Designing a minibinder for a Thioclava AIG2-like protein

The surface this binder covers is made of several short helical stretches, rich in alanine, and the loops beside them. It belongs to a gamma-glutamylcyclotransferase AIG2-like domain-containing protein from Thioclava.

Target sequence: MTLPYFAYGSNLLTARLAARCPSVRVIGTGRLPGHRLDFSKYGRDGSGKATITQGAGTVPGVLFAIAAEDIPALDAAEGAGTHYDKIDVVLEDGRRAFTYRALMRREGIAPFAWYLALIRAGRAEHGLGAQDLCAITAEPDPEPNRPGFIAARTALQQAGYRDWRAAL

Starting binder, 85 residues: KKMSDAQLAIFMDVDEDDFDEDMDEPLAEKRLKAYLAMYKRAKKSLTKKQLKEFKKRYKPNFKKLYKVFKKHGNKKNAKKLKAMM

In silico complex, binder last:
């Protein structure tokens, strides 16, 4: 049994998501109406992570099929119930999916550049465009060997970005 | 049988898997189920050296979850977490 997952952030990059959820399959692209994307989810490392909030707009993303046995690992990685809330959404074309929405938000925080690179690379992989991301100011990560950066760089390399900065 | 470099790097990335020690017990049980499944995959797919590193990186999260089960008197689940450390 598979469940439909709508990804709009760093999980857009299939190499990254598949490493955590080996069962993952791309169903296709989708659009989430009545929402906007920002980077106000407060990360444990002090950086902003992607989230959605209700409002004017549409959020582009990818609908993935994931086997039920892989969902607990995804929930754990998202800190489900503490950092992100797991919610049900209806895409513009009527398809239903679950997604994650921030529980821990802060105004005035910025994503790390490598985190934004993950999202831009995922958008490029699925042909989603990145016009809405041009206004996002990212900060350099002050820690050169952060495990999250190492994971991001490795996934970006697997996706064809020998230098992760090329995805910006 | 072995993980790729990308899979290993993601498997070792615990930074976003953060939770509050006052987590309710049903949610804690779901998180334990995830950790047990991840640990089973790690034992199957990692070398002894890589498994030692996996345990080291997840140990803070295992300890937090251990405290939740100890607070609720769930000795069985607390013991499962100790076995992974």
């Amino acid at each position: 049994m598979t469940l439909p997952y709508f990804a709009y952030g760093s999980n857009l990059l299939t190499a990254r998501l598949a490493a955590r959820c080996p069962s993952v399959r791309v169903i296709g692209t989708g659009r989430l109406p009545g929402h906007r994307l920002d980077f106000s989810k407060y990360g444990r490392d002090g950086s902003g992570k992607a989230t959605i909030t209700q409002g004017a707009g549409t959020v582009p993303g990818v609908l993935f099929a994931i086997a039920a046995e892989d969902i607990p690992a995804l929930d754990a990685a998202e800190g489900a119930g503490t950092h992100y809330d797991k919610i049900d959404v209806v895409l513009e074309d009527g398809r239903r999916a679950f997604t994650y929405r921030a529980l821990m938000r802060r105004e005035g925080i910025a994503p790390f550049a490598w985190y934004l690179a993950l999202i831009r690379a995922g958008r490029a992989e699925h042909g989603l465009g990145a016009q809405d991301l041009c206004a996002i100011t990212a900060e350099p990560d002050p820690e050169p060997n952060r495990p999250g950066f190492i994971a991001a760089r490795t996934a970006l390399q697997q996706a064809g970005y020998r230098d992760w900065r090329a995805a910006l | 049988k072995k993980m790729s470099d990308a899979q290993l790097a993601i498997f070792m990335d615990v930074d976003e898997d953060d939770f509050d020690e006052d987590m309710d017990e049903p949610l804690a049980e779901k998180r334990l189920k995830a950790y047990l499944a991840m640990y089973k995959r790690a034992k199957k797919s990692l070398t002894k050296k890589q498994l030692k590193e996996f345990k080291k990186r997840y140990k803070p999260n295992f300890k937090k979850l251990y405290k939740v089960f100890k607070k609720h008197g769930n000795k069985k689940n607390a013991k499962k977490l100790k076995a992974m450390m």

All structures and binding outcomes here are computational estimates, and none has been measured. Each variant is compared with the parent, the best design up to that point. Mutations are always in the binder, and the residues they contact belong to the target. Because mutations arrive together, the reasons offered are inferences.

1. What do A9I, E16N and R31K do? Binder Ala9 rests against target Ala151 and Thr154, and Glu16 forms a salt bridge with Lys49. Arg31 touches Ala76 and hydrogen-bonds to the Ala80 backbone.

Result: The predicted effect is positive, and this variant becomes the parent. Ile9 additionally reaches target Ile150, while Lys31 keeps the backbone bond and adds one to Thr82. Asn16 gives up the salt bridge, a loss that fuller nonpolar packing and the new loop bond may outweigh.

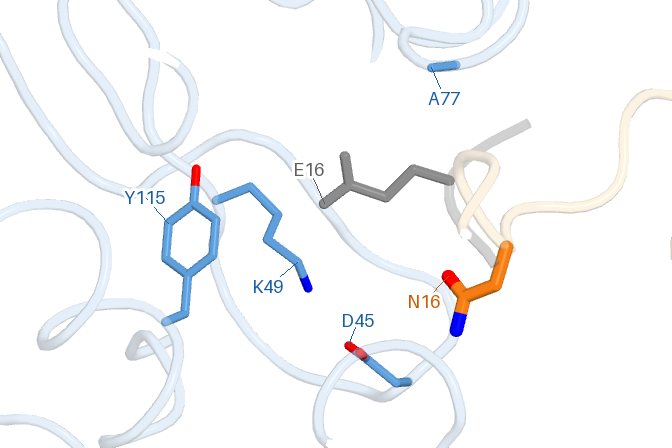
E16N near target Asp45, Lys49, Ala77 and Tyr115, with the old side chain gray, the new one orange and target residues blue. Throughout, dashed lines are the polar contacts of just the one model drawn; the discussion ignores those that don't recur across predictions.

2. How does the parent respond to K30Q, A37G and K44R? In the binder's second helix, Ala37 touches target Pro72, while Lys30 and Lys44 have no lasting partner.

Result: This variant is far superior by the score and takes over as parent. Binder Arg44 forms a salt bridge with target Asp70, Gln30 grazes Ala80 and Gly81, and Gly37 only brushes Pro72. Binder Ala34 now meets Asp75 and Ala76, and Lys31 also bonds to the Gly79 backbone. Removing a methyl group may let the helix sit closer, and the new charge pair may help too.

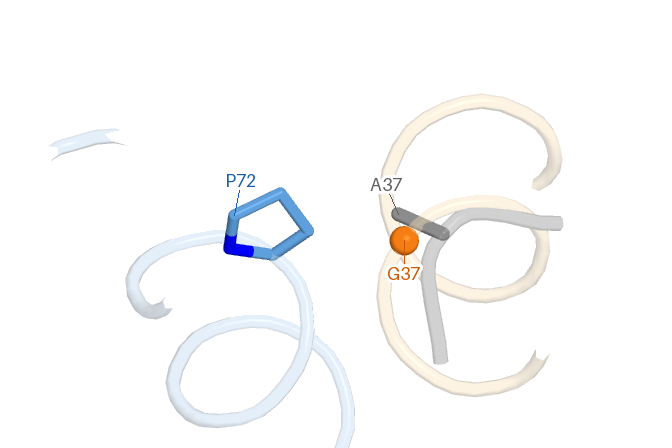
A37G beside target Pro72.

3. What follows from I9S, I10T and R44F? Binder Ile9 covers target Ile150, Ala151 and Thr154; Ile10 touches Arg16, Ala19, Thr154 and Ala155; and Arg44 pairs with Asp70.

Result: The variant is much less likely to bind, by the model. Ser9 retains only Ala151, Thr10 touches Ala19 and Arg20, and Phe44 finds no partner. Small polar side chains probably cover this largely nonpolar patch poorly, and the salt bridge is gone too.

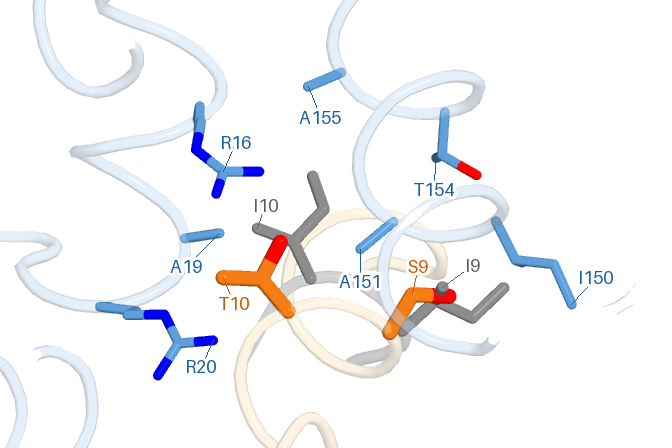
I10T and I9S with target Arg16, Ala19, Arg20, Ile150, Ala151, Thr154 and Ala155.

4. What about Q7I, I9G and R41H? Binder Gln7 grazes target Ala19, Ile9 lies against the helix bearing Ile150, and Arg41 rests on Pro22.

Result: These mutations are predicted to destabilize the complex. His41 touches target Arg20 and Pro22 and bonds to the Ala19 backbone, but Ile7 has no steady partner and Gly9 only skims Pro147 and Ala151. Glycine removes packing and tends to loosen a helix, which may explain the decline.

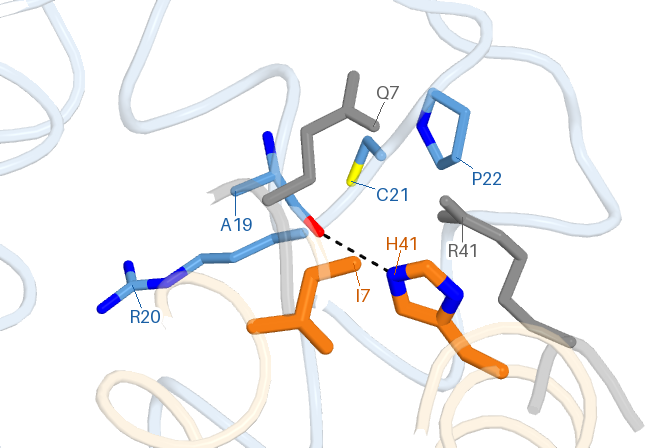
R41H and Q7I with target Ala19, Arg20, Cys21 and Pro22.

5. How do I10M, F11W and A34R fare? Binder Ile10 sits between the target helices bearing Ala19 and Thr154, Phe11 brushes Ala19 and Arg20, and Ala34 lies against Asp75 and Ala76.

Result: The predicted effect is strongly negative. Met10 trades target Arg16 for Ala151, Trp11 leans on Arg20, and Arg34 extends to Pro72 and bonds to the Ala80 backbone. The added contacts do not explain the drop, though bulkier side chains may disturb a close fit.

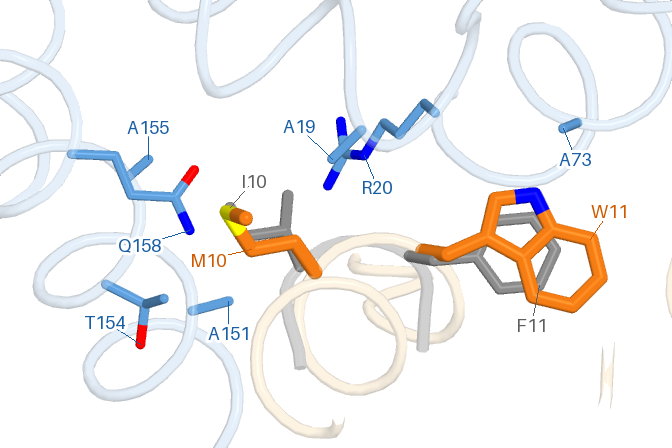
I10M and F11W with target Ala19, Arg20, Ala151, Thr154 and Ala155.

6. What happens with K31R, Y35F and R44M? Binder Lys31 bonds to target Thr82 and the backbone of Gly79 and Ala80. Tyr35 touches Ala76, and Arg44 pairs with Asp70.

Result: By the score, this variant is far inferior. Arg31 merely grazes target Thr82, and Phe35 and Met44 lose their partners. Even chemically similar replacements change the contacts here, and the combined losses along the second helix are a plausible cause.

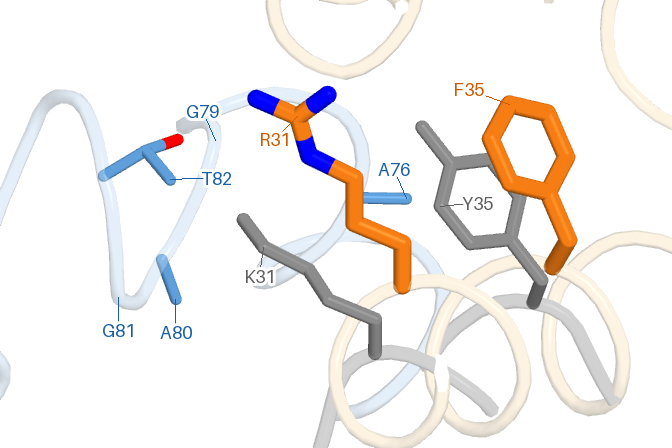
K31R and Y35F with target Ala76, Gly79, Ala80, Gly81 and Thr82.

7. How do N16D, D18Y and F19Q affect the interface? The backbone of binder Asn16 bonds to target Arg44, loop residue Asp18 forms a salt bridge with that arginine, and Phe19 brushes Thr82.

Result: Binding is less likely, by the model. Asp16 has no lasting contact, Tyr18 moves against target Thr82, and Gln19 touches target Arg44. Tyrosine cannot replace the charge pair, which may account for the loss.

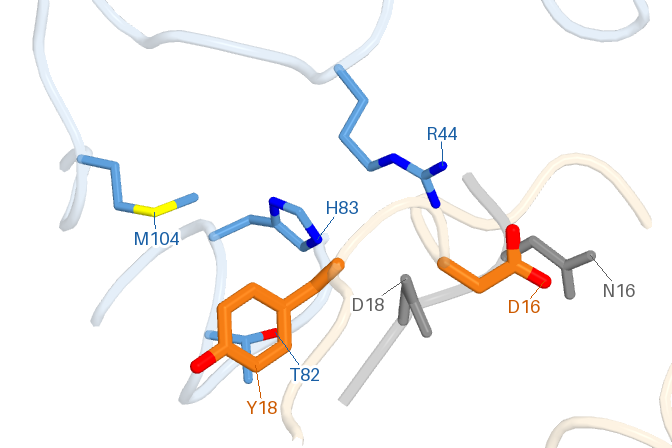
D18Y and N16D with target Arg44, Thr82, His83 and Met104.

8. What comes of D15R, A34S and M38F? Binder Asp15 lightly touches target Arg44 and Ala77, Ala34 meets Asp75 and Ala76, and Met38 covers Ala73 and Ala76.

Result: The predicted effect is negative. Arg15 pairs with target Glu78 and touches Tyr84, but also approaches the positive Lys41. Ser34 makes only faint contact, while Phe38 keeps the same partners. Charge repulsion and looser packing are both possible causes.

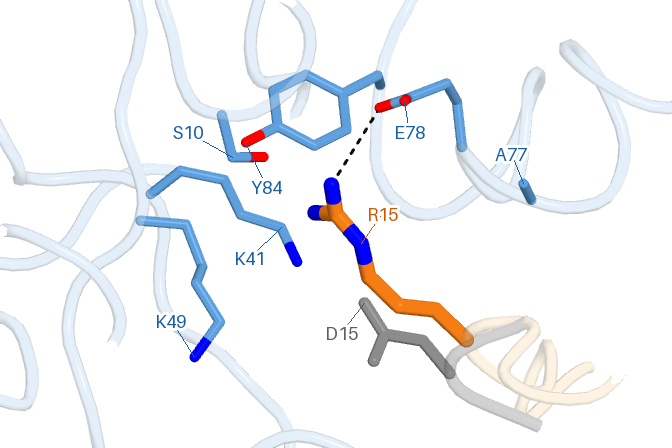
D15R with target Lys41, Lys49, Glu78 and Tyr84.

9. Where do Q7T, D17E and L27Y lead? Binder Gln7 skims target Ala19, Asp17 touches Gly79 and bonds to Thr82, and Leu27 rests on Gly81.

Result: The complex is predicted to be greatly destabilized. Thr7 settles against target Ala19, Glu17 only grazes target Arg44, and Tyr27 bonds to Thr82. Binder Lys31 loses its bond to Gly79. The larger side chains may unsettle the fit around this loop, though the contacts do not single out a cause.

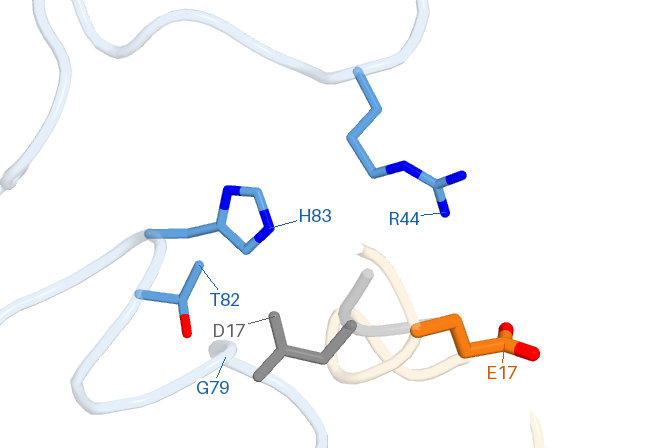
D17E with target Arg44, Gly79, Thr82 and His83.

10. What is the effect of D15A, K31Q and R41W? Binder Asp15 brushes target Arg44 and Ala77, Lys31 bonds to the loop from Gly79 to Thr82, and Arg41 touches Pro22.

Result: This variant is much inferior by the score. The Ala15 backbone bonds to target Ala77 and His83, and Trp41 keeps Pro22 while bonding to Asp70. Gln31 only skims the loop. Its lost bonds may contribute, as may the bulk of tryptophan.

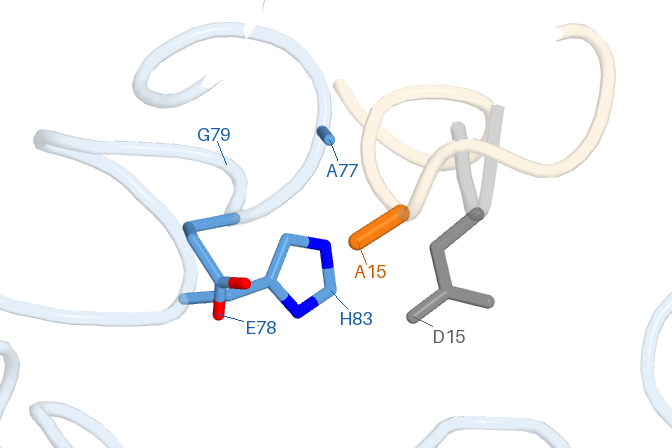
D15A with target Ala77, Glu78, Gly79 and His83.

11. How do I9M, F11Y and R41S compare with the parent? Binder Ile9 contacts target Ile150, Ala151 and Thr154, Phe11 grazes Ala19 and Arg20, and Arg41 lies on Pro22.

Result: The predicted effect is about neutral, so the parent stays. Met9 holds only target Ile150, Tyr11 rests against Arg20, and Ser41 brushes Glu69 and Asp70. A sizeable nonpolar side chain may suffice at position 9, and arginine seems dispensable at 41.

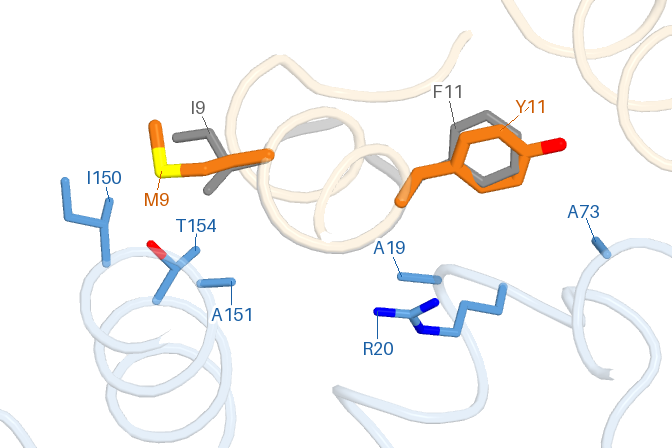
I9M and F11Y with target Ala19, Arg20, Ile150, Ala151 and Thr154.

12. What do V14I, Q30E and K31L bring? Binder Val14 touches target Ala77, Gln30 grazes Ala80 and Gly81, and Lys31 bonds to Gly79, Ala80 and Thr82.

Result: The variant is about as likely to bind as the parent, by the model, and is not kept. Ile14 covers target Ala76 as well as Ala77, while Glu30 and Leu31 have no steady partners. The lysine's bonds are therefore not essential in this setting. Extra packing at 14 and new contacts from binder Asn16 to target Lys41, Glu78 and His83 may compensate.

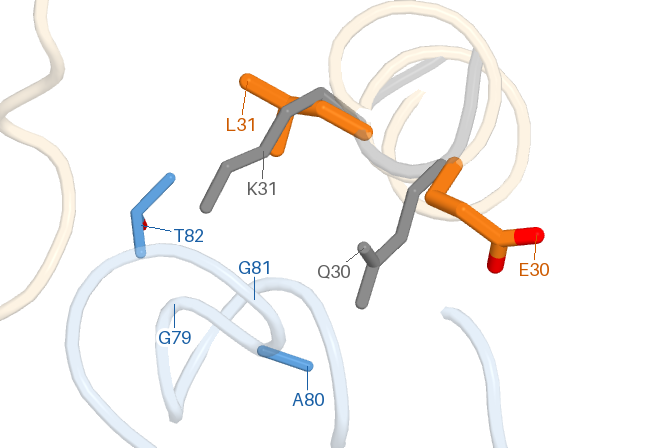
K31L and Q30E with target Gly79, Ala80, Gly81 and Thr82.

13. What happens with F19Q, Q30E and Y35R? Binder Phe19 brushes target Thr82, Gln30 skims Ala80 and Gly81, and Tyr35 rests against Ala76.

Result: A large destabilization of the complex is predicted. Gln19 loses contact, Glu30 still skims the loop, and Arg35 only grazes target Ala76. Since Q30E also appears in the neutral variant 12, losing the aromatic side chains is the likelier cause.

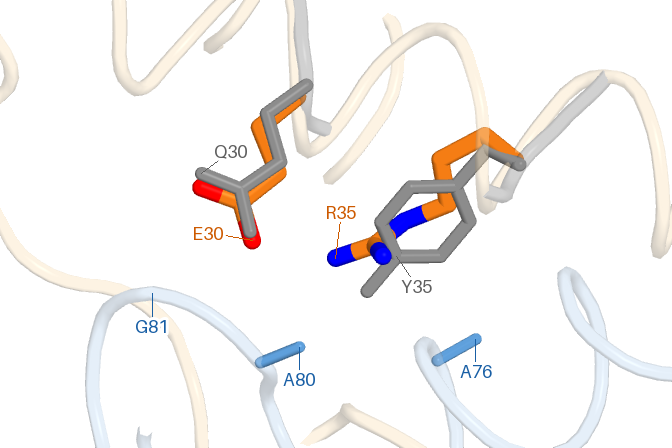
Q30E and Y35R with target Ala76, Ala80 and Gly81.

14. How does the design take D18S, Q30M and R44K? Binder Asp18 pairs with target Arg44, Gln30 grazes Ala80 and Gly81, and the binder's own Arg44 pairs with target Asp70.

Result: It is inferior by the score. Ser18 lightly touches target Arg44, Thr82 and His83, Met30 still grazes the loop, and Lys44 only brushes Glu69. Both salt bridges disappear, a likely cost. Lysine keeps the charge but apparently not the geometry of arginine.

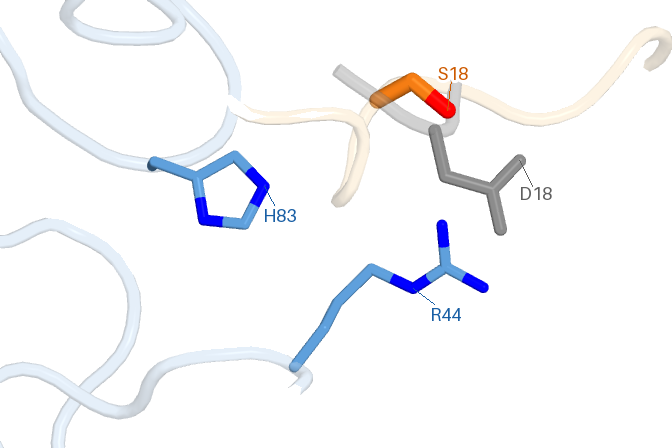
D18S with target Arg44 and His83.

15. What follows from D17L, R41V and Y58A? Binder Asp17 touches target Gly79 and bonds to Thr82, and Arg41 rests on Pro22. Tyr58, in the third helix, has no steady target contact.

Result: These mutations are predicted to stabilize the complex, and the variant becomes the parent. Leu17 grazes target Arg44 and Ala76, Val41 keeps Pro22, and Ala58 stays out of contact. The pose shifts: binder Leu8 takes over the patch around Ile150, and Ile9 moves to Arg16, Ala19 and Arg20. Valine suits the nonpolar proline ring, but the gain may come from the overall repositioning.

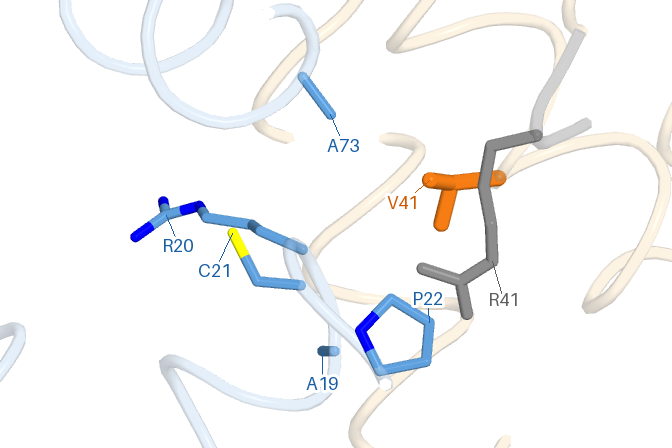
R41V with target Ala19, Arg20, Cys21, Pro22 and Ala73.

16. What do L8F, I9V and L27T do? Binder Leu8 covers target Ile150, Ala151 and Thr154, Ile9 touches Arg16, Ala19 and Arg20, and Leu27 rests on Gly81.

Result: Binding is far less likely, by the model. No reliable placement of the binder emerges, so new contacts cannot be described. Reshaping these nonpolar side chains together may spoil the fit.

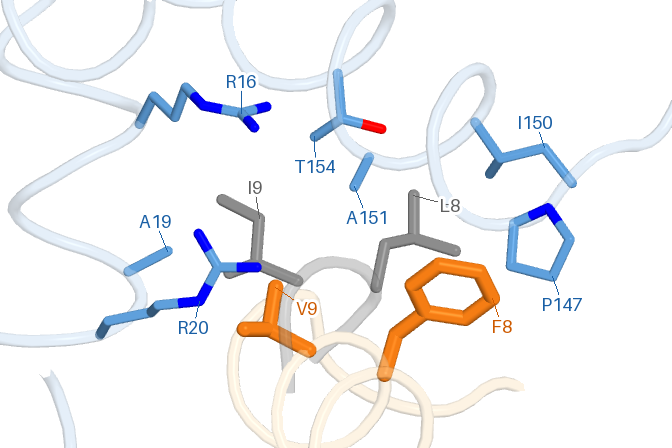
L8F and I9V with target Arg16, Ala19, Arg20, Ile150, Ala151 and Thr154.

The best design overall is variant 15, which carries A9I, E16N, D17L, K30Q, R31K, A37G, R41V, K44R and Y58A. It is far superior to the start by the score, and its interface is predicted with confidence.

Final sequence: KKMSDAQLIIFMDVDNLDFDEDMDEPLAEQKLKAYLGMYKVAKRSLTKKQLKEFKKRAKPNFKKLYKVFKKHGNKKNAKKLKAMM

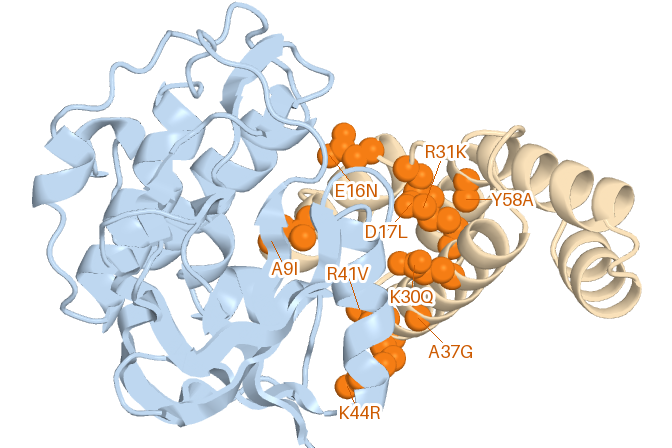
The whole final complex, with the target pale blue, the binder pale orange and side chains that differ from the start as orange spheres.

What does this target want from a binder? The predictions favor sizeable aliphatic side chains on the first helix, with binder Leu8 against target Ile150, Ala151 and Thr154, and Ile9 against Arg16, Ala19 and Arg20. Acidic residues suit the nearby arginines: binder Asp13 pairs with target Arg20, and Asp18 with target Arg44.

Along the second helix, the predictions favor small residues at 34 and 37, Met38 against target Ala76, and a compact valine at 41 against Pro22. Binder Leu27 rests on target Gly81, while Gln30 and Lys31 hydrogen-bond to the same loop, although one variant does without those bonds. Arginine is preferred at binder position 44, where it first pairs with target Asp70 and finally lies against Pro22.

The changes to avoid, judging from combined mutations, are serine or glycine at binder position 9, loss of the acid at 18, a larger residue at 34, bulky rings at 41, and replacement of Ile10, Tyr35 or Arg44. Added contacts alone do not guarantee a better predicted complex.